# Tuning a minibinder against a bacterial pleckstrin homology domain

The target is a bacterial protein containing a pleckstrin homology domain.

Target sequence: MSDVVYDNKGQLEQIQSGLIEGEQIIAVYDAIGAGTGFIGLTNRRIIVQDKSFVGKRFAITSIPYSKVSSVSVVSNKSWAGQFFSSGTIAITVGTHVYEVEFRGSDKAHTVHNLILSRAS

The starting design is a 92-residue helical minibinder: HKSEKEIKYIKKFKKLLDKYYKKFSDLIENIGEYDPKELEKKFKEFERIWDRLGKKLNKLYEKGYIDFESQQELNIRYREKYVELRKKFKSQ

Computed backbone of the complex, before any changes:
């Protein structure tokens, strides 16, 4: 059936509905924070929910791996610094930066490595 | 057109979200009553509860109690309140 990793079935189904021929979903991760709402990784592209909301409209941006200039990760500490409460990746495409924040730090590192492996 | 049942699930989730928003807002207003170790535990609880709320919202969609548009609207409210509370924690 599917060994796709996903956090939110609705987000997975949204990405599934827009796949192109031969495209396979690797993972769909829900995000926290004010920026990107979720990120999808396929064998062809990175799919992000754009942080720009117009009304309550759902906007998706596709980033082919070949267009990624860099990807970085920052782990964010808890209030008192005793654990990592979140992790943020930054995906640079030309002059634009897409920030995606995840609960805990592990997912951010996983996504970072997945993007790096496909963008290089 | 939302069904009467879907409207009840939406209202129930909003009430739950508002309950926890108020709980942590009140905690932050009285932050001086806690030592740093206890505050770290409270921050960890806040993160855990918000994770649980997000998972509950996902389950409402998965079980068909709400449609995707409704889930998305609730998700916006959920994220706004999370970001607001997190800012207040970190400004202390």
């Amino acid at each position: 059936m599917s060994d796709v990793v996903y956090d939110n079935k609705g987000q997975l189904e949204q990405i599934q509905s827009g796949l192109i021929e031969g495209e396979q979903i690797i993972a769909v991760y829900d995000a926290i924070g004010a920026g990107t709402g979720f990120i999808g990784l396929t064998n062809r592209r990175i799919i992000v929910q754009d942080k720009s909301f117009v009304g309550k409209r759902f906007a998706i941006t596709s980033i082919p791996y070949s267009k990624v200039s860099s990807v970085s990760v920052v782990s964010n500490k808890s209030w008192a610094g005793q654990f990592f409460s979140s992790g943020t990746i930054a995906i640079t495409v030309g002059t634009h930066v897409y920030e995606v924040e995840f609960r805990g730090s592990d997912k951010a590192h996983t996504v970072h490595n997945l993007i790096l492996s496909r963008a290089s | 057109h939302k069904s009467e049942k879907e409207i009840k699930y939406i209202k129930k989730f909003k009430k739950l979200l508002d309950k926890y928003y108020k709980k942590f807002s009140d905690l932050i207003e009285n932050i001086g009553e806690y030592d740093p170790k206890e505050l770290e535990k409270k921050f960890k609880e806040f993160e855990r509860i918000w994770d649980r709320l997000g998972k509950k919202l996902n389950k409402l969609y998965e079980k068909g109690y709400i449609d995707f548009e409704s889930q998305q609207e609730l998700n916006i409210r959920y994220r706004e309140k999370y970001v607001e509370l997190r800012k207040k924690f970190k400004s202390q």

The site spans a target helix carrying K9, G10 and E13, strand residues D30, E101 and R103, and several loops, one bearing the aromatic W79, F83 and F84. The binder initially meets it with its second and third helices. All structures and binding effects here are computed, not measured.

Each step mutates the parent sequence, meaning the best design so far.

## Step 1: P36D

P36D renders the binder less potent in the prediction. The proline, in helix 2, only grazes target W79 and A80, and aspartate grazes W79 alone. Nearby, binder E40 loses its hydrogen bonds to target S78 and A80, so the cost may be indirect. The parent sequence stays.

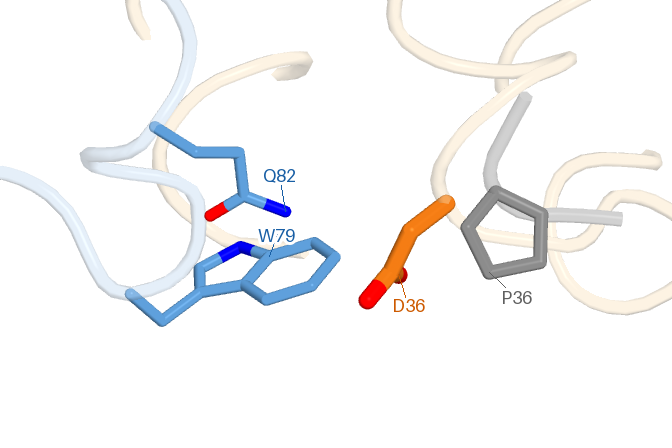
P36D near target W79 and Q82, with the old binder overlaid on the new pose: old side chain gray, new one orange, target residues blue. In every panel, a dashed line is a polar contact in that particular model; only those that persist from model to model count as bonds in the text.

## Step 2: E47D

Benchmarked against the parent sequence, E47D ranks higher for predicted binding. The shorter acid in helix 2 keeps the salt bridge to target R103, gives up a backbone hydrogen bond to it, and packs against Q82 and F83. The pose shifts, bringing binder I28 and F43 onto target F84 and binder I31 onto target W79. That added hydrophobic packing plausibly explains the gain. E47D is carried forward.

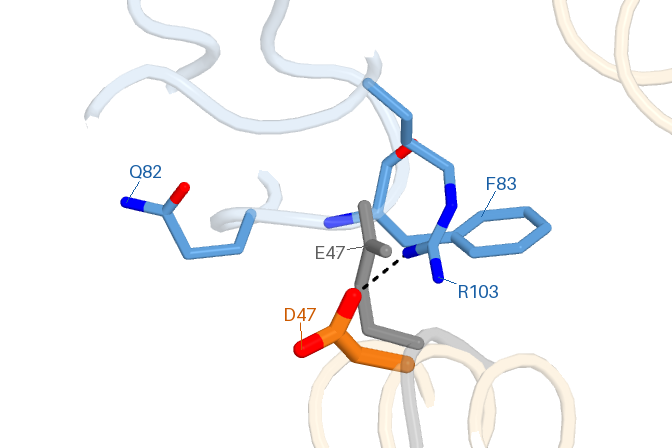
E47D with target Q82, F83 and R103, the old binder overlaid on the new pose.

## Step 3: Y82W

With Y82W, predicted affinity holds steady. The helix 3 tyrosine packs against target I32, F83 and R103 and hydrogen-bonds to the F83 backbone. Tryptophan does the same and also reaches F84, to no apparent benefit. Tyrosine stays.

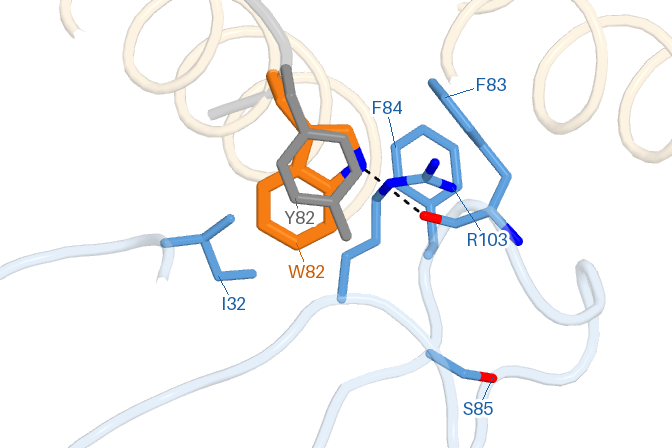
Y82W among target I32, F83, F84 and R103.

## Step 4: F68L/F89E

Against the target, F68L/F89E is predicted to perform worse than the parent sequence. In helix 3, L68 keeps phenylalanine's contact with target G10 but not Q14. E89 trades packing on target W79 and F84 for a hydrogen bond to S78, and the pose moves. A charge may suit that aromatic loop poorly, but the pair does not separate the causes. Neither is kept.

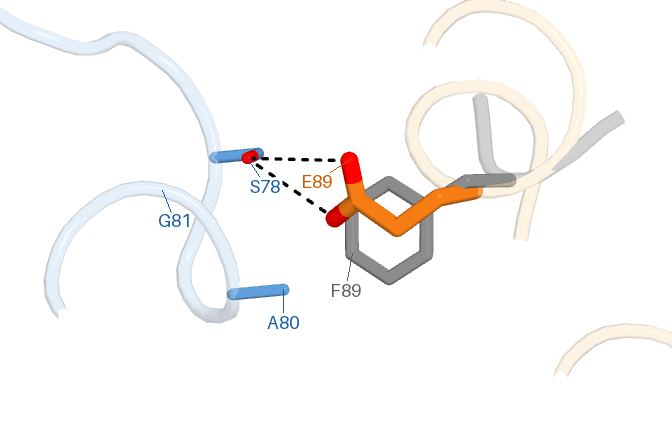
F89E beside target S78, A80 and G81, the old binder overlaid on the new pose.

## Step 5: D47Y

The change is D47Y, and the modelled hold on the target is far looser. Tyrosine packs on target F83 and R103 but cannot form aspartate's salt bridge, and binder W50 also loses contact with R103. A bulky, neutral ring seems a poor replacement for an acid here. D47 stays.

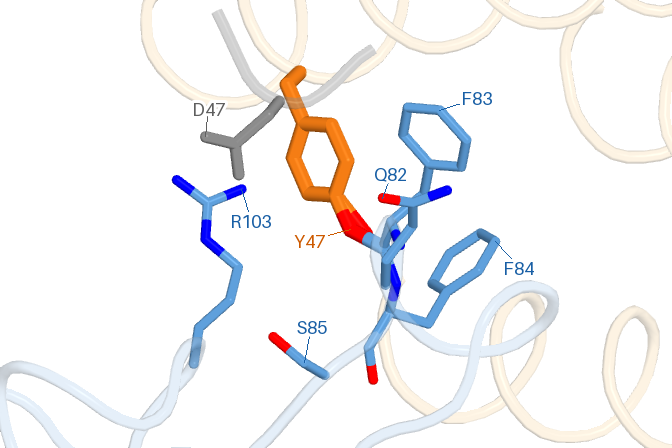
D47Y beside target Q82, F83, F84 and R103.

## Step 6: Q71G

Q71G is expected to lower affinity. The helix 3 glutamine only brushes target N8, K9 and G10, while glycine makes no lasting contact, and binder I31 leaves target W79. These small changes explain little, though glycine's tendency to destabilize helices may contribute. The mutation is dropped.

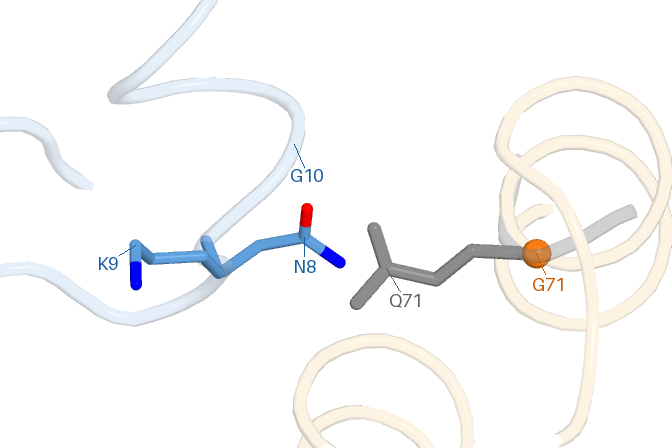
Q71G opposite target N8, K9 and G10.

## Step 7: W50F/R79Y

W50F/R79Y makes for a less potent binder in the model. In helix 2, F50 loses tryptophan's packing on target F83 and R103. In helix 3, R79 forms a salt bridge with target D30 and hydrogen bonds to the A31 and G37 backbone. Tyrosine hydrogen-bonds to D30 and packs on I32 but misses the backbone. Either mutation could be responsible, and both are dropped.

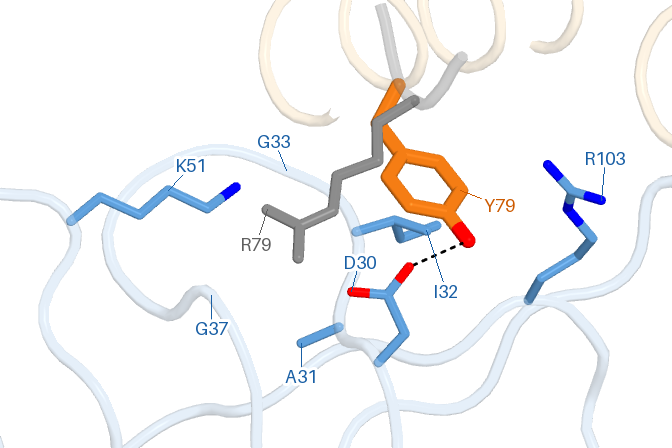
R79Y with target D30, A31, I32 and G37.

## Step 8: R86K

Compared with the parent sequence, R86K ranks lower for predicted binding. Both side chains reach from helix 3 to pack on target F84 and form a salt bridge with E101, so the contacts do not explain the loss. Arginine's broad, flat tip may simply fit better, and it stays.

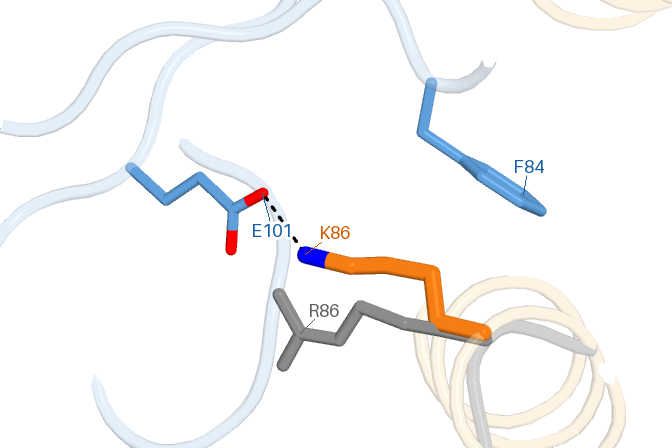
R86K with target F84 and E101, the old binder overlaid on the new pose.

## Step 9: L27I/D47E

With L27I/D47E, computed affinity falls sharply. Position 27, in helix 1, has no stable target contact either way. E47 keeps the salt bridge to target R103, but the pose shifts and the packing gained on target F84 and W79 in step 2 disappears. This fits a reversal of that step, although L27I may add to the loss. Neither is kept.

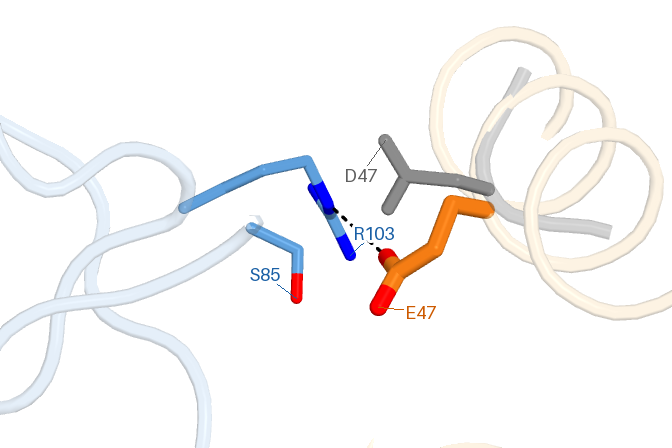
D47E near target S85 and R103, the old binder overlaid on the new pose.

## Step 10: R79N

R79N is predicted to outperform the parent sequence. Asparagine replaces the salt bridge to target D30 with a hydrogen bond, keeps the bond to the A31 backbone, and packs on I32 instead of G37. Binder Q72 also gains a hydrogen bond to target Q11. A compact amide appears to serve these polar groups without needing a charge. R79N is carried forward.

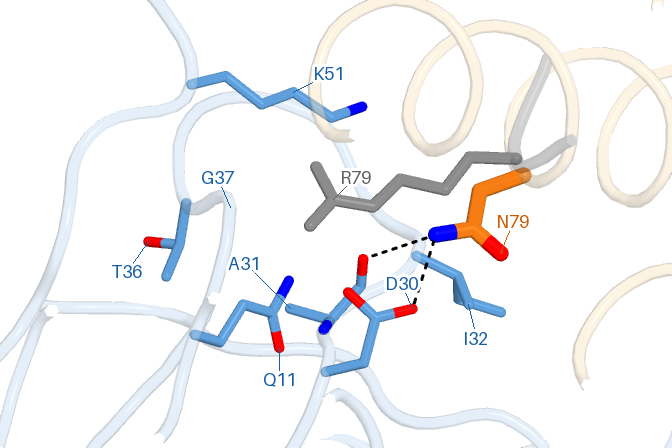
R79N with target D30, A31, I32 and G37.

## Step 11: Q71D/I76F

The change is Q71D/I76F, and the predicted hold is neither tighter nor looser. In this parent sequence Q71 hydrogen-bonds to target N8, and aspartate does too. Further along helix 3, phenylalanine packs on target K51 just as isoleucine does. The pair preserves both roles and is not adopted.

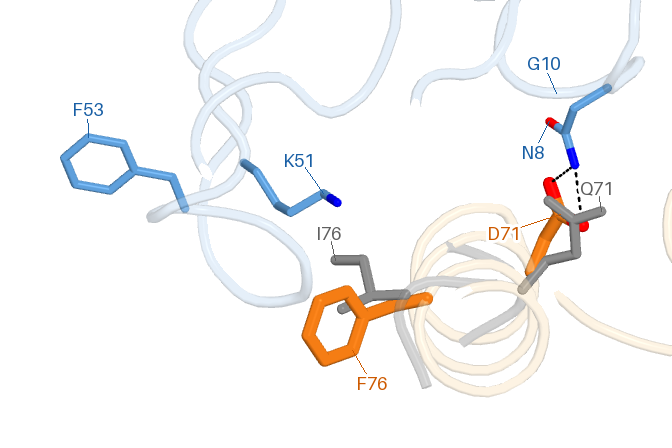
Q71D/I76F with target N8, G10, K51 and F53.

## Step 12: E33K/Q71N

E33K/Q71N is expected to raise affinity. Position 33, in helix 1, reverses charge with no steady target contact before or after. N71 retains the hydrogen bond to target N8. Binder E62 gains a hydrogen bond to target Y6, while binder N58 and Q72 lose some of theirs. The contacts offer no clear explanation, and neither mutation can be credited alone. Both are carried forward.

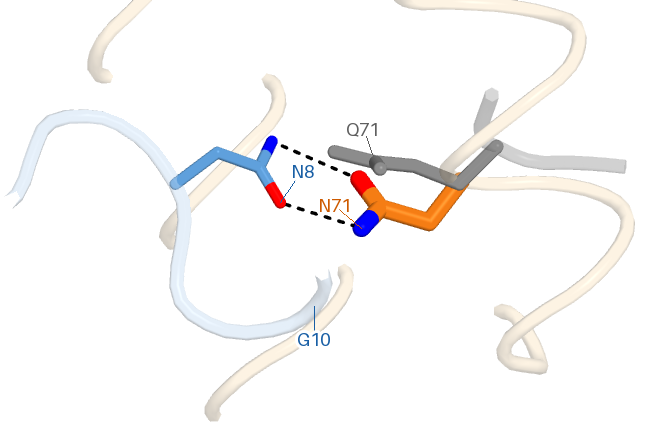
Q71N beside target N8 and G10.

## Step 13: Y61R

Y61R leaves the binder less potent by prediction. The helix 2 tyrosine packs on target K9, G10 and E13 and hydrogen-bonds to E13. Arginine forms a salt bridge with E13 but loses G10. Glycine leaves the helix surface open, and covering it with a ring may matter more than pairing charges. Y61 stays.

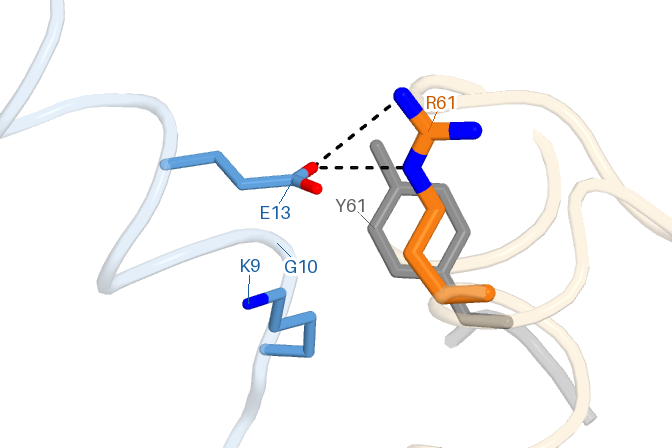
Y61R against target K9, G10 and E13.

## Step 14: F68L

Set against the parent sequence, F68L ranks equally for predicted binding. This time leucine matches phenylalanine's packing on both target G10 and Q14, so a ring seems optional here. That points toward F89E as the problem in step 4, though the parent sequence has since changed. F68 stays.

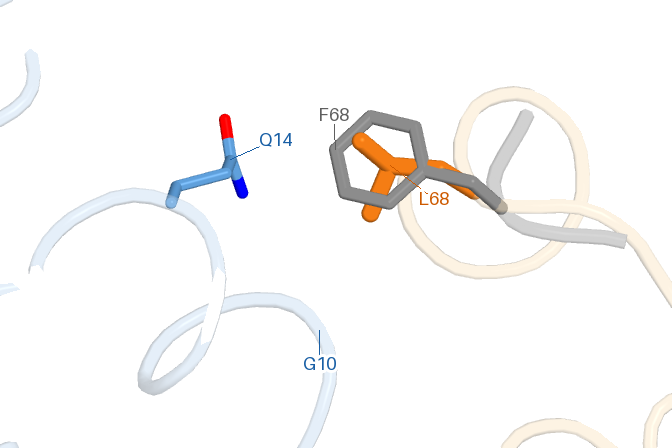
F68L against target G10 and Q14.

## Step 15: L39R

With L39R, modelled affinity is essentially unchanged. The helix 2 leucine makes only glancing contact with target F83, while the longer arginine packs against it. The added contact brings no evident reward, and L39 stays.

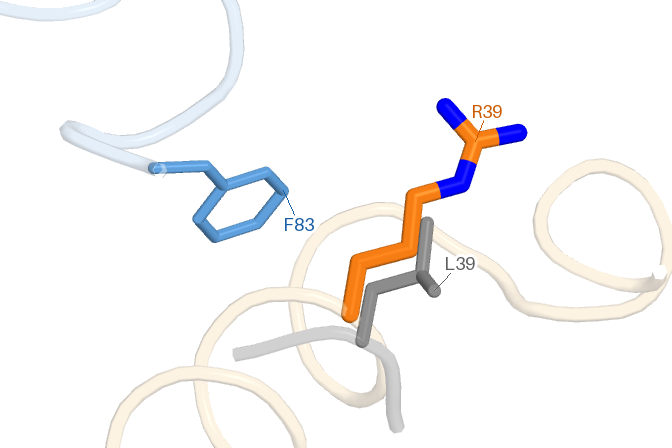
L39R beside target F83.

## Step 16: N79L

N79L is predicted to fare worse than the parent sequence. Leucine is close to asparagine in size but cannot hydrogen-bond to target D30 or the A31 backbone. It merely packs on D30 and loses I32. A hydrophobic group likely leaves those polar atoms unsatisfied. N79 stays.

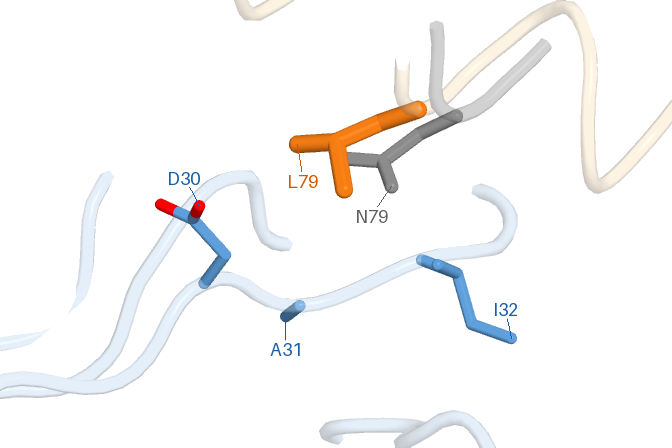
N79L with target D30, A31 and I32.

## Step 17: L57V/E62D

The change is L57V/E62D, both in helix 2, and the computed hold is looser. Either residue at 57 just skims target N8. D62 gains a salt bridge with target K9, but loses glutamate's hydrogen bond to Y6 and lies near the like-charged E13. Repulsion may contribute, as may valine's poor fit in helices. Both are dropped.

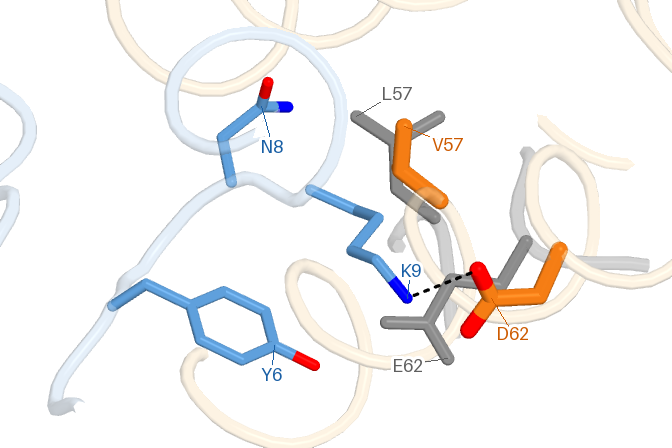
L57V/E62D near target Y6, N8 and K9.

## Step 18: Y61H/N71L

Y61H/N71L is expected to weaken binding. The smaller histidine only grazes target G10 and E13, giving up tyrosine's packing and hydrogen bond. L71 cannot hydrogen-bond to target N8, and binder E62 loses its bond to target Y6. Both mutations thin the contacts in this region, so their shares are unclear. Neither is kept.

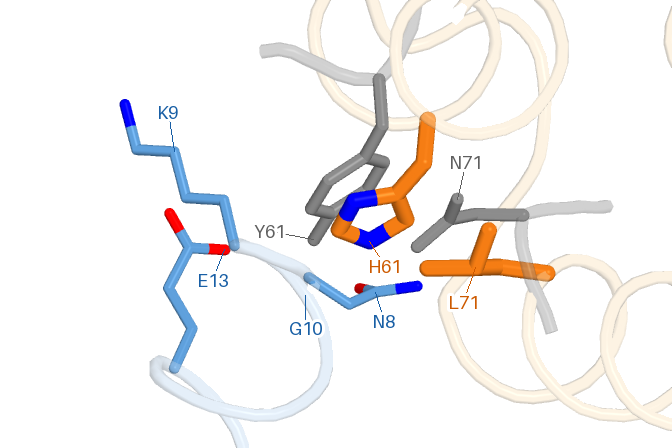
Y61H/N71L with target N8, K9, G10 and E13.

## Step 19: D47E/Y82W

D47E/Y82W renders the binder neither more nor less potent in the prediction. In this parent sequence D47 has only faint contact with target Q82 and R103, and E47 similarly skims the aromatic loop. W82 matches tyrosine's packing on target I32, F84 and R103. The earlier preference for aspartate may therefore depend on the surrounding sequence. The pair is not adopted.

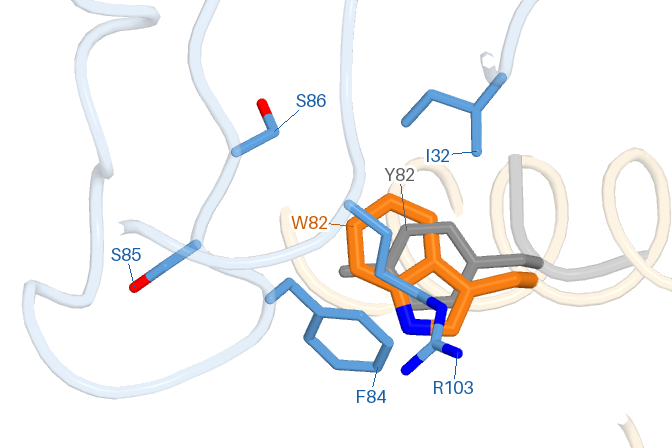
Y82W among target I32, F84 and R103.

## The final design

The best design comes from step 12 and carries E33K/E47D/Q71N/R79N. Its predicted binding is far better than the starting design's, and its interface is modelled with confidence.

Final sequence: HKSEKEIKYIKKFKKLLDKYYKKFSDLIENIGKYDPKELEKKFKEFDRIWDRLGKKLNKLYEKGYIDFESNQELNIRYNEKYVELRKKFKSQ

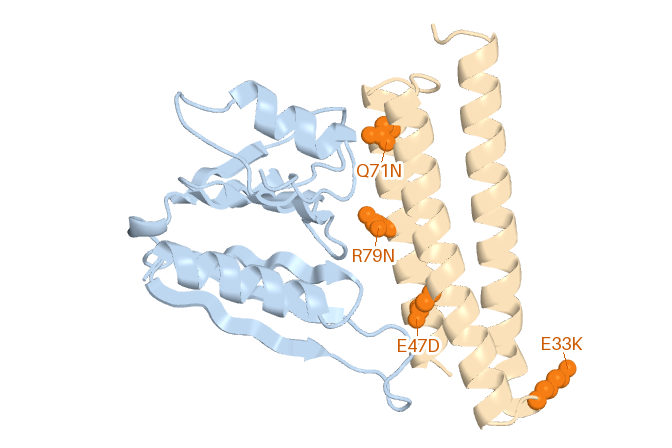
The final complex, with the target pale blue, the binder pale orange and side chains that differ from the start as orange spheres.

## What this target wants

The predictions favor hydrophobic cover for the target's aromatic loop. Binder I28, F43, F46, Y82, L85 and F89 gather around target F84, with F89 also reaching W79 and F83. Either tyrosine or tryptophan serves at 82.

Around the target's strands, they favor specific polar partners. Asparagine at binder 79 bonds to target D30 and the A31 backbone, and arginine at 86 pairs with target E101. Binder W50 and D51 engage target R103. Position 47 does best with an acid, with aspartate favored at least in the earlier designs.

At the target's helix and the loop before it, they favor tyrosine at binder 61, phenylalanine or leucine at 68, and hydrogen-bonding side chains at 62 and 71 for target Y6 and N8.

The predictions disfavor tyrosine at binder 47, arginine at 61, glycine at 71, leucine at 79 and lysine at 86, and more tentatively an acid at 89. A new salt bridge is not enough to improve modelled binding when it displaces good packing or a hydrogen bond.